# Redesigning a nanobody against a nuclear transport factor 2 family protein

The target is a nuclear transport factor 2 family protein from Cyclobacteriaceae; its sequence may be one domain of the full protein.

Target sequence: MNQTQKQIASDFSLGNFAEVFEYMADNIRWEIIGEQTLEGKEMVKTHCQNIATYFQSVSTDFKIHQTIEENGKVAIIGLGEFIREGKTVSKISACDVYQFDSENKISSISSYCIEVFKTKNP

Starting nanobody, with both chains numbered sequentially as shown: QVQLQESGGGLVQAGGSLRLSCAASGNIYDYIAMGWYRQAPGKEREFVAGIVLTGTKYADSVKGRFTISRDNAKNTVYLQMNSLKPEDTAVYYCAALDLLRRAFYWGQGTQVTVSS

Co-folded model of the target and the binder:
Amino acid sequence: MNQTQKQIASDFSLGNFAEVFEYMADNIRWEIIGEQTLEGKEMVKTHCQNIATYFQSVSTDFKIHQTIEENGKVAIIGLGEFIREGKTVSKISACDVYQFDSENKISSISSYCIEVFKTKNP
Amino acid sequence: QVQLQESGGGLVQAGGSLRLSCAASGNIYDYIAMGWYRQAPGKEREFVAGIVLTGTKYADSVKGRFTISRDNAKNTVYLQMNSLKPEDTAVYYCAALDLLRRAFYWGQGTQVTVSS
């Protein structure tokens, strides 16, 4: 069963990367605005695997608030929280913008992340 | 935005120990995951050990010999390497992950050479 563009984008933004690898174009570009740019499917896949190495032992929560799609583009808008000892210590407002190609594969991702809350170090 | 500075590499005899340090600077907070990767000549960079807050993970090849720890007050991560083997010879890279931004930062690397 083929995944919709909306579902593919949602899986990536939620960190379910394994579900997305087959839907990445060979020349995919992931630009994390203000931080770094990743070029090519192998570089993006390796980056995702490195992220996943850490996920199992951390308390983070990402909730999608809105999804917008039009003409092969999907925007996933949500809020990410890093939680320590039952308390939110930081929040990031995020928008991930996806471009799909004619083969229903992601050709680009632009991630805009704005910190909206952070506690000071103790 | 994390800047990483590694130290502690060097030459050591098989069976010996080394302690690597990685000092993080800039605006680092508890949400940054930190860890160590290594790259031997002719091989791909591989995961060694990782830590966020209190969770740790180790590659199978180093379990029981290497210990990762973190001093949050100093924003520093340590890798204690015991019972070193020639196959541990590699450039060791400190890595930091901003889990919310999904941005991954690398240090410049420090050479560890284990002679038989």

Every structure and every effect on binding described here was computed with a structure prediction model; none was measured.

## R101Y

Carrying R101Y, in CDR3, the binder was predicted to form a weaker interaction with the target than the working design did. Arg101 had packed on the target's Glu35 and Cys113, on neighboring strands, and had made a salt bridge with Glu35. Tyr101 still packed on both and added Ile92, but it carried no charge to pair with the acid. Losing that charge pair probably cost more than the extra aromatic contact returned. The working design kept Arg101.

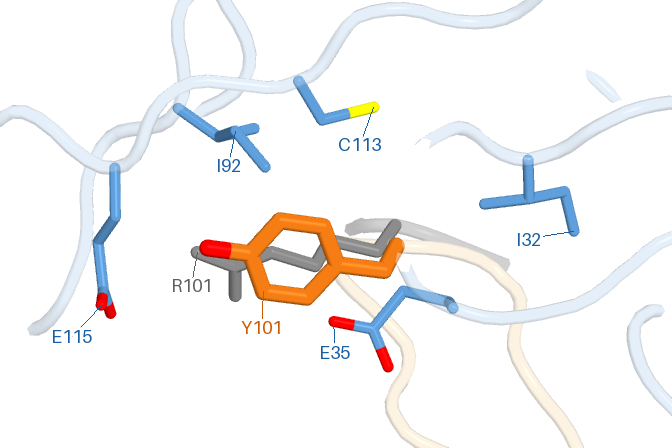
Close-up of R101Y, with the old side chain in gray, the new one in orange and target residues including Glu35, Ile92 and Cys113 in blue. In every panel, a dashed line is a polar contact in that particular model; the text goes by what most predictions agree on, which may be fewer bonds.

## R102Y

Under the R102Y variant, one position further along CDR3, interaction with the target was predicted to be strongly disfavored. Arg102 had packed on the target's Trp30 and Ile51, paired its charge with Asp96, and hydrogen-bonded through its backbone to His47. The model settled on no clear placement for the variant, so its new contacts cannot be read. Tyrosine cannot replace a positive charge beside Asp96, which may be part of the reason. Arg102 stayed.

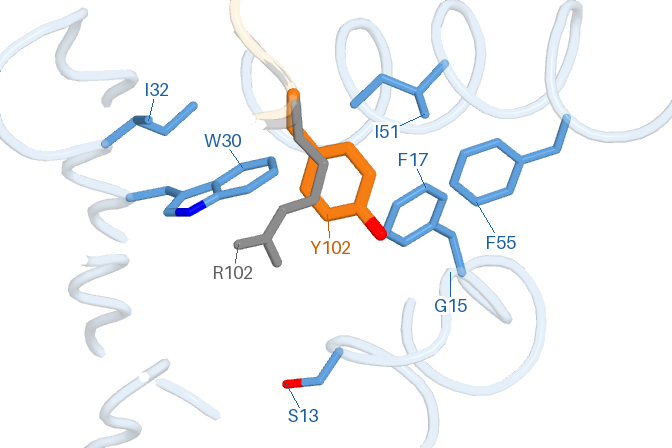
Close-up of R102Y, with target residues including Trp30, Ile32, Ile51 and Phe55.

## R101D

When R101D was introduced into the working design, predicted binding to the target declined. This mutation reversed the charge at the CDR3 position already tried as tyrosine. Asp101 packed on the target's Ile32 and Cys113, but the salt bridge with Glu35 was gone and two negative charges now sat near each other. Repulsion between them is a likely contributor. The working design again kept Arg101.

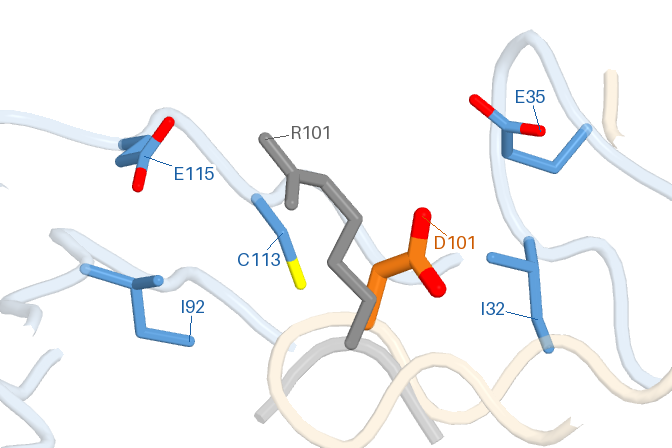
Close-up of R101D, with target residues including Ile32, Glu35 and Cys113.

## L97I

The interface with the target after L97I, at the start of the CDR3 contact region, was plausibly more stable by prediction. Leu97 had packed on the target's Ile51 and Tyr54, both on a helix; Ile97 kept only Tyr54. Around it, the binder's Tyr37 gained a hydrogen bond to Tyr54 while losing its packing on Asn50, Arg101 added a salt bridge with Glu115, and Phe104 moved its packing from Tyr54 to Ile51. Isoleucine kept the greasy character suited to this surface, and the gain may have come from the neighbors' new polar contacts. L97I was carried forward.

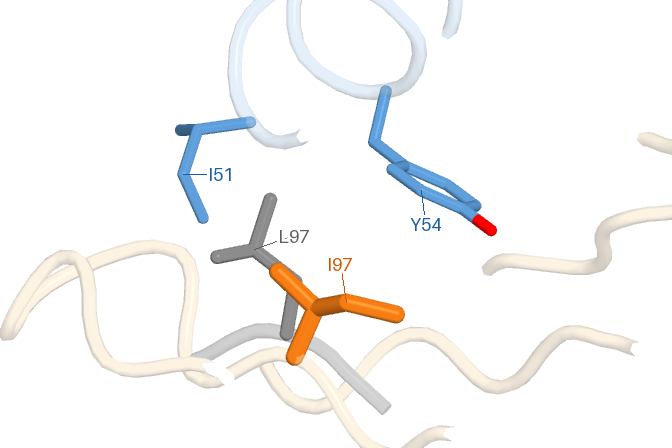
Close-up of L97I, with target residues Ile51 and Tyr54.

## L99E

L99E, within the CDR3 part of the binding region, was predicted to disfavor binding to the target. Leu99 had packed on the target's Tyr54, Phe55 and Val58. Glu99 still touched Phe55 and Val58 but lost Tyr54. Elsewhere, Tyr31 and Tyr37 of the binder lost their hydrogen bonds to the target's Glu115 and Tyr54, although Leu100 gained packing on Thr60 and Glu81. A charged side chain is a poor match for this largely greasy patch, which probably explains part of the decline. Leu99 was retained.

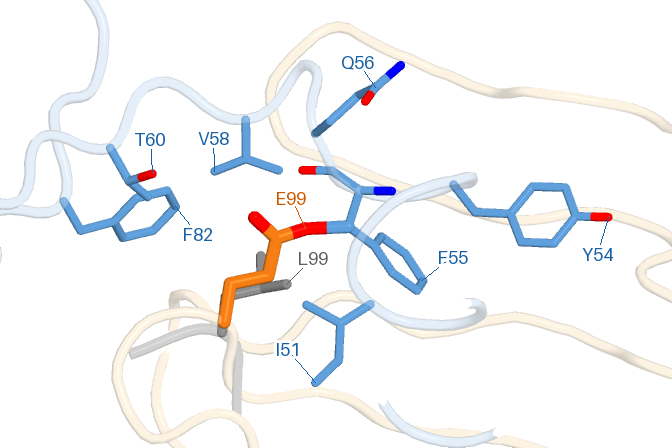
Close-up of L99E, with target residues including Tyr54, Phe55 and Val58.

## G35Q + Y105G

Following G35Q + Y105G, the binder–target complex showed essentially unchanged predicted binding. Gly35, in CDR1, had made only slight contact with the target's Tyr54; Gln35 packed on that residue and hydrogen-bonded to it and to Asn50. At the other site, in CDR3, Tyr105 had hydrogen-bonded to the target's Glu35, and Gly105 made no lasting contact. New polar contacts at one site may have offset the loss at the other, but the pair was not separated. Neither mutation entered the working design.

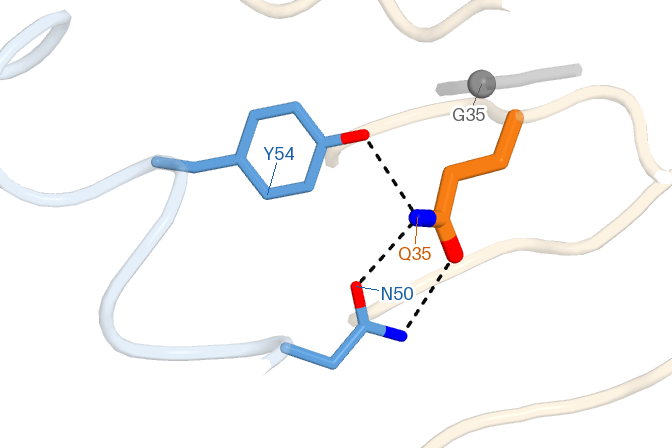
Close-up of G35Q, with target residues Asn50 and Tyr54.

## L99A

Carrying L99A, which shortened the same CDR3 side chain, the binder was predicted to form a much weaker interaction with the target than the working design did. Ala99 still reached the target's Tyr54 and Phe55 but no longer Val58. Val52, in CDR2, also lost its packing on Val58, and Arg101 lost its packing on Glu35. Alanine is greasy but small, so it probably filled this patch poorly. Leu99 remained in place.

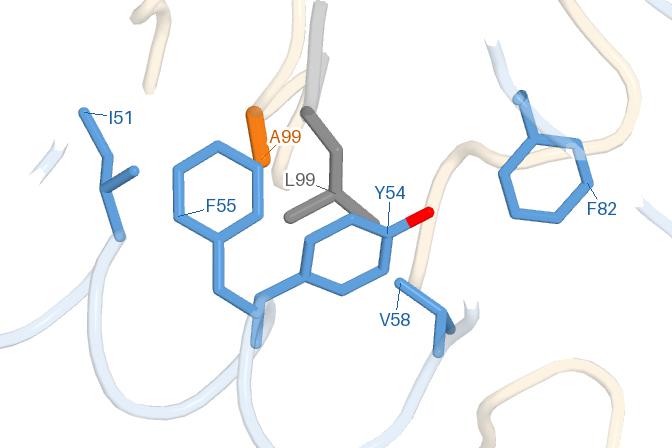
Close-up of L99A, with target residues including Tyr54, Phe55 and Val58.

## I32N + K57L

Under the I32N + K57L variant, with one mutation in CDR1 and one in CDR2, interaction with the target was predicted to be favored. Ile32 had made no lasting contact; Asn32 packed on the target's Val58 and Phe82. Lys57 had packed on Thr53, whereas Leu57 packed on Tyr54 and Ser57. Tyr29 also shifted, leaving Lys118 for Arg84 and Asn121 and forming a backbone hydrogen bond to Arg84. Leucine's greasy side chain plausibly suits Tyr54 better than a charged lysine would, but the two mutations arrived together and their shares are unknown. Both were carried forward.

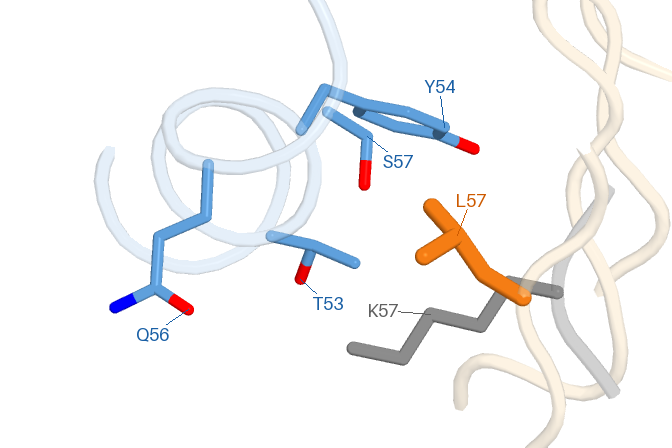
Close-up of K57L, with target residues including Thr53, Tyr54 and Ser57.

## M34I

When M34I was introduced into the working design, predicted binding to the target declined. This CDR1 residue made no lasting contact with the target before or after the change. Nearby, Val52 gained packing on the target's Tyr54 and Leu99 gained Phe55, while Tyr29 lost Asn121. These contacts do not account for the result; a subtle effect on the binder's own packing is possible but not shown. Met34 stayed.

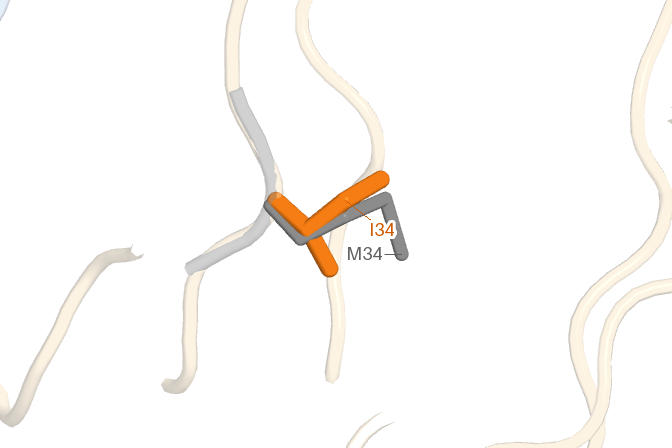
Close-up of M34I, where no target residue lies close enough to be drawn.

## R102P

The interface with the target after R102P, in CDR3, was plausibly much less stable by prediction. Pro102 kept the packing on the target's Trp30 and Ile51. It lost the salt bridge with Asp96 and the backbone hydrogen bond to His47. Proline has neither a positive charge nor a backbone hydrogen to offer, so losing these polar contacts probably outweighed the packing that survived. The working design kept Arg102.

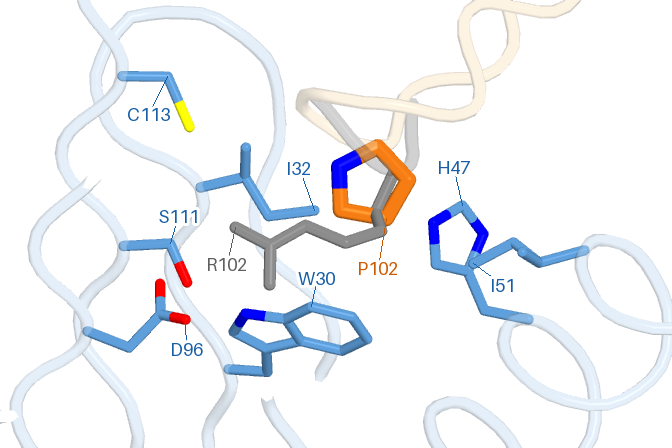
Close-up of R102P, with target residues including Trp30, His47, Ile51 and Asp96.

## L99G

L99G, within the CDR3 part of the binding region, was predicted to strongly disfavor binding to the target. In the current working design, Leu99 packed on the target's Ile51, Tyr54, Val58 and Thr60. Gly99 made only slight contact with Tyr54, Phe55 and Phe82. In CDR1, Tyr29 lost Asn121, Asp30 lost its packing on Lys118, and Asn32 lost Val58. Removing the whole greasy side chain most likely left this patch uncovered. Leu99 was kept.

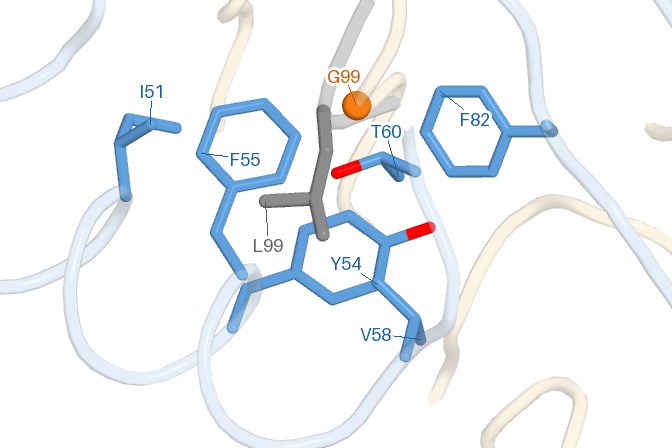
Close-up of L99G, with target residues including Ile51, Tyr54, Val58 and Thr60.

## R102Y in the updated working design

Following R102Y, now made alongside L97I, I32N and K57L, the binder–target complex showed impaired predicted binding. This time the placement was clear. Tyr102 packed on the target's Trp30, Ile51, Ser111 and Cys113 and kept the backbone hydrogen bond to His47. Arg101 gained a salt bridge with Glu115 but lost its packing on Cys113. The missing salt bridge with Asp96 is the likeliest cost, since packing at position 102 had actually widened. Arg102 stayed once more.

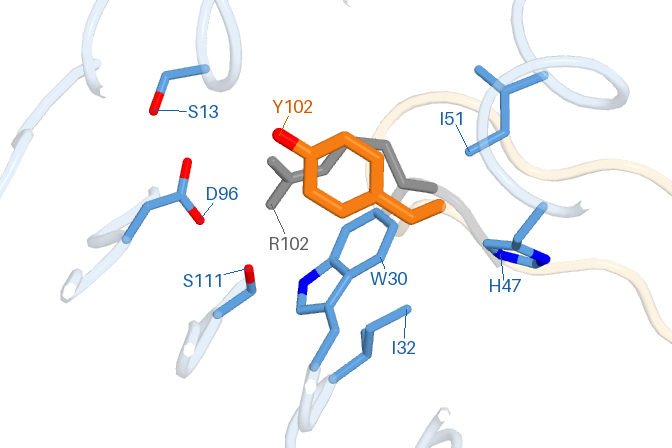
Close-up of R102Y in the updated design, with target residues including Trp30, His47, Ile51, Asp96 and Ser111.

## G50Y

Carrying G50Y, in CDR2, the binder was predicted to form a much weaker interaction with the target than the working design did. Gly50 had made only slight contact with the target's Tyr54. With tyrosine there, the model reached no clear binding arrangement, so no replacement contacts can be described. A bulky ring in place of glycine may simply have been too large for the space. Gly50 was retained.

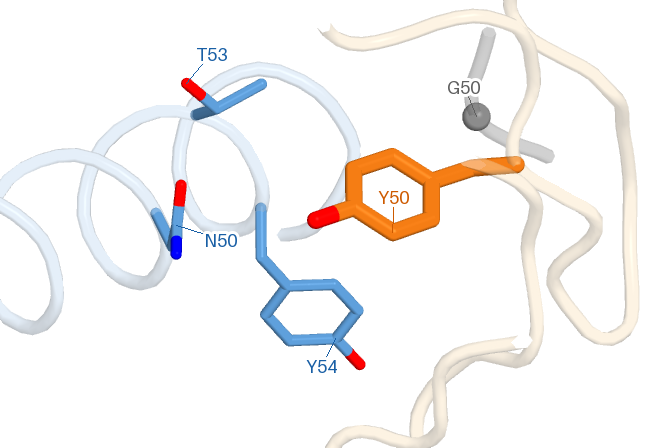
Close-up of G50Y, with target residues Asn50, Thr53 and Tyr54.

## Y29A + R102I

Under the Y29A + R102I variant, interaction with the target was predicted to be strongly disfavored. Tyr29, in CDR1, had packed on the target's Arg84 and Asn121 and hydrogen-bonded through its backbone to Arg84; Ala29 made no lasting contact. In CDR3, Ile102 kept its packing on Trp30 and Ile51 and its backbone hydrogen bond to His47, but not the salt bridge with Asp96. Asp30 also lost its salt bridge with Lys118. The loss of charge pairing probably mattered, though this variant cannot divide the effect between its two mutations. Neither was kept.

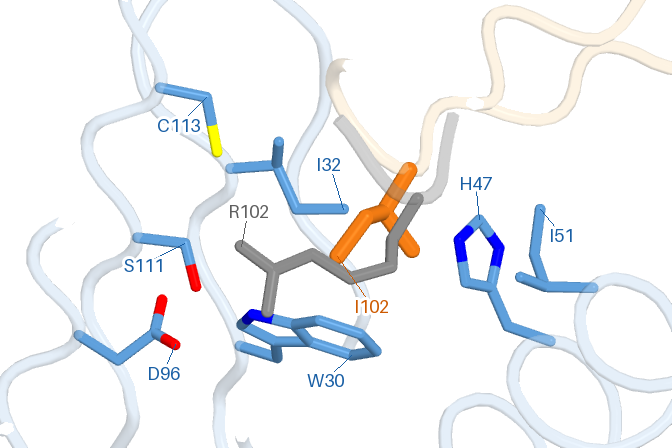
Close-up of R102I, with target residues including Trp30, His47, Ile51 and Asp96.

## T54D + Y105A

When T54D + Y105A was introduced into the working design, predicted binding to the target declined. Thr54, in CDR2, had used its side chain to hydrogen-bond to the backbone of the target's Ser57. Asp54 instead formed a salt bridge with Arg84 but sat close to the like-charged Glu85. In CDR3, Ala105 lost the hydrogen bond Tyr105 had made to Glu35. The new charge attraction was probably offset by repulsion and lost hydrogen bonds, with no way to apportion blame. Both original residues stayed.

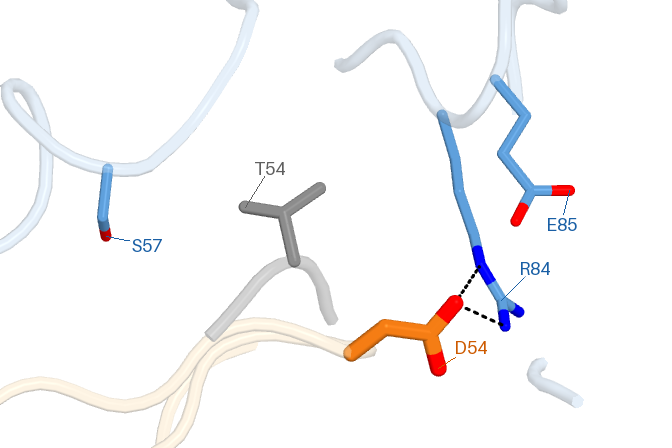
Close-up of T54D, with target residues Ser57, Arg84 and Glu85.

## F104I

The interface with the target after F104I, in CDR3, was plausibly more stable by prediction. Phe104 had packed on the target's His47, Asn50, Ile51 and Tyr54, with a backbone hydrogen bond to Gln36. Ile104 kept all of this except the Tyr54 contact. Tyr37 gained packing on Asn50 and Leu99 gained Phe55, while Arg102 lost Ile51. A smaller greasy side chain evidently sufficed in the model, though the contacts do not clearly explain why it did better. F104I was carried forward.

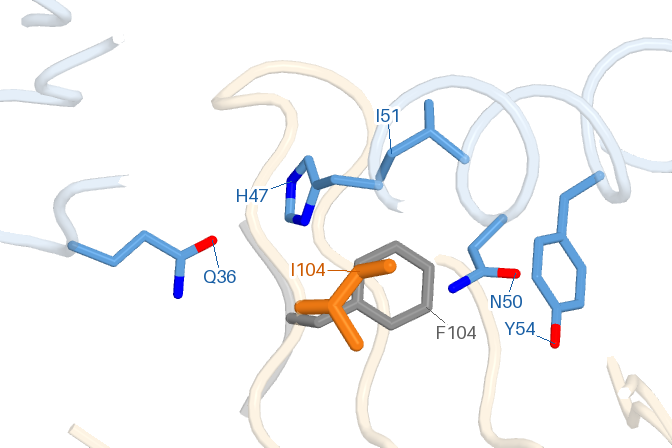
Close-up of F104I, with target residues Gln36, His47, Asn50, Ile51 and Tyr54.

## Y29S

Y29S, at the CDR1 edge of the binding region, was predicted to have a roughly neutral influence on binding to the target. Tyr29 had packed on the target's Arg84, Asn121 and Pro122; Ser29 made only slight contact with Pro122. Asp30 also lost a hydrogen bond to Asn121, and Leu53 lost its packing on Glu85. The tyrosine's contacts here therefore seem to contribute little in the model. The working design kept Tyr29.

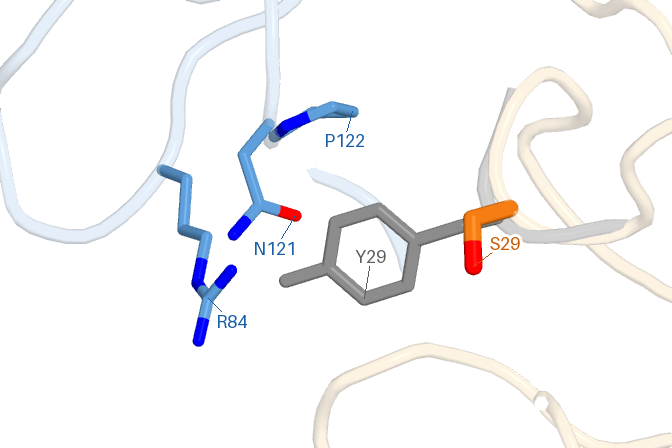
Close-up of Y29S, with target residues Arg84, Asn121 and Pro122.

## The final design

The best design overall carried L97I, I32N + K57L and F104I, and its predicted binding was far better than that of the starting nanobody.

Final nanobody: QVQLQESGGGLVQAGGSLRLSCAASGNIYDYNAMGWYRQAPGKEREFVAGIVLTGTLYADSVKGRFTISRDNAKNTVYLQMNSLKPEDTAVYYCAAIDLLRRAIYWGQGTQVTVSS

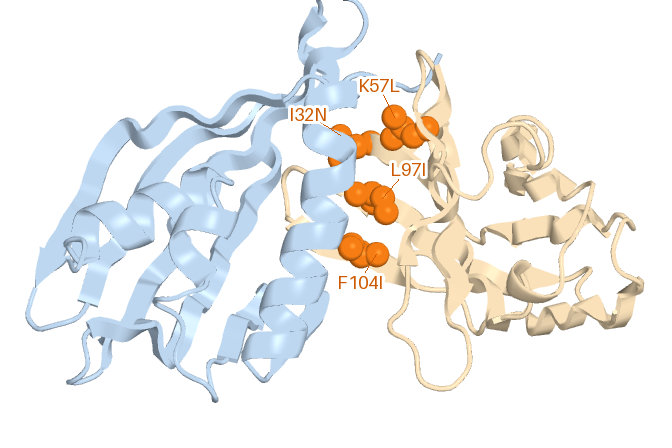
The whole final complex, with the target in pale blue, the binder in pale orange and the side chains that differ from the start as orange spheres.

## What this target wants from a binder

The predictions favor a CDR3 that brings two positive charges to the target's acidic strand residues. Arg102 pairs with Asp96, and tyrosine, tried twice, and proline both lowered predicted binding; isoleucine did too, though only alongside Y29A. Arg101 pairs with Glu35, where neither a neutral tyrosine nor a negative aspartate served as well.

Between those charges and the target's helix, position 99 needs a full-sized greasy side chain. Leu99 covers Ile51, Tyr54, Phe55, Val58 and Thr60, and glutamate, alanine and glycine were all predicted to be worse. Positions 97 and 104 are more adaptable: isoleucine was favored over leucine at the first and over phenylalanine at the second.

In CDR1 and CDR2, Asn32 and Leu57 are favored as a pair, with their separate value unknown. Gly50 is best left small, given the predicted harm from tyrosine, and Met34 is best left alone even though it does not touch the target. Tyr29 looks replaceable by serine. Position 105 remains unsettled, because both changes there came with another mutation.

The predictions therefore advise against placing negative charge near the target's Glu35 or Glu85, trimming Leu99, or trading Arg102's salt bridge for more packing.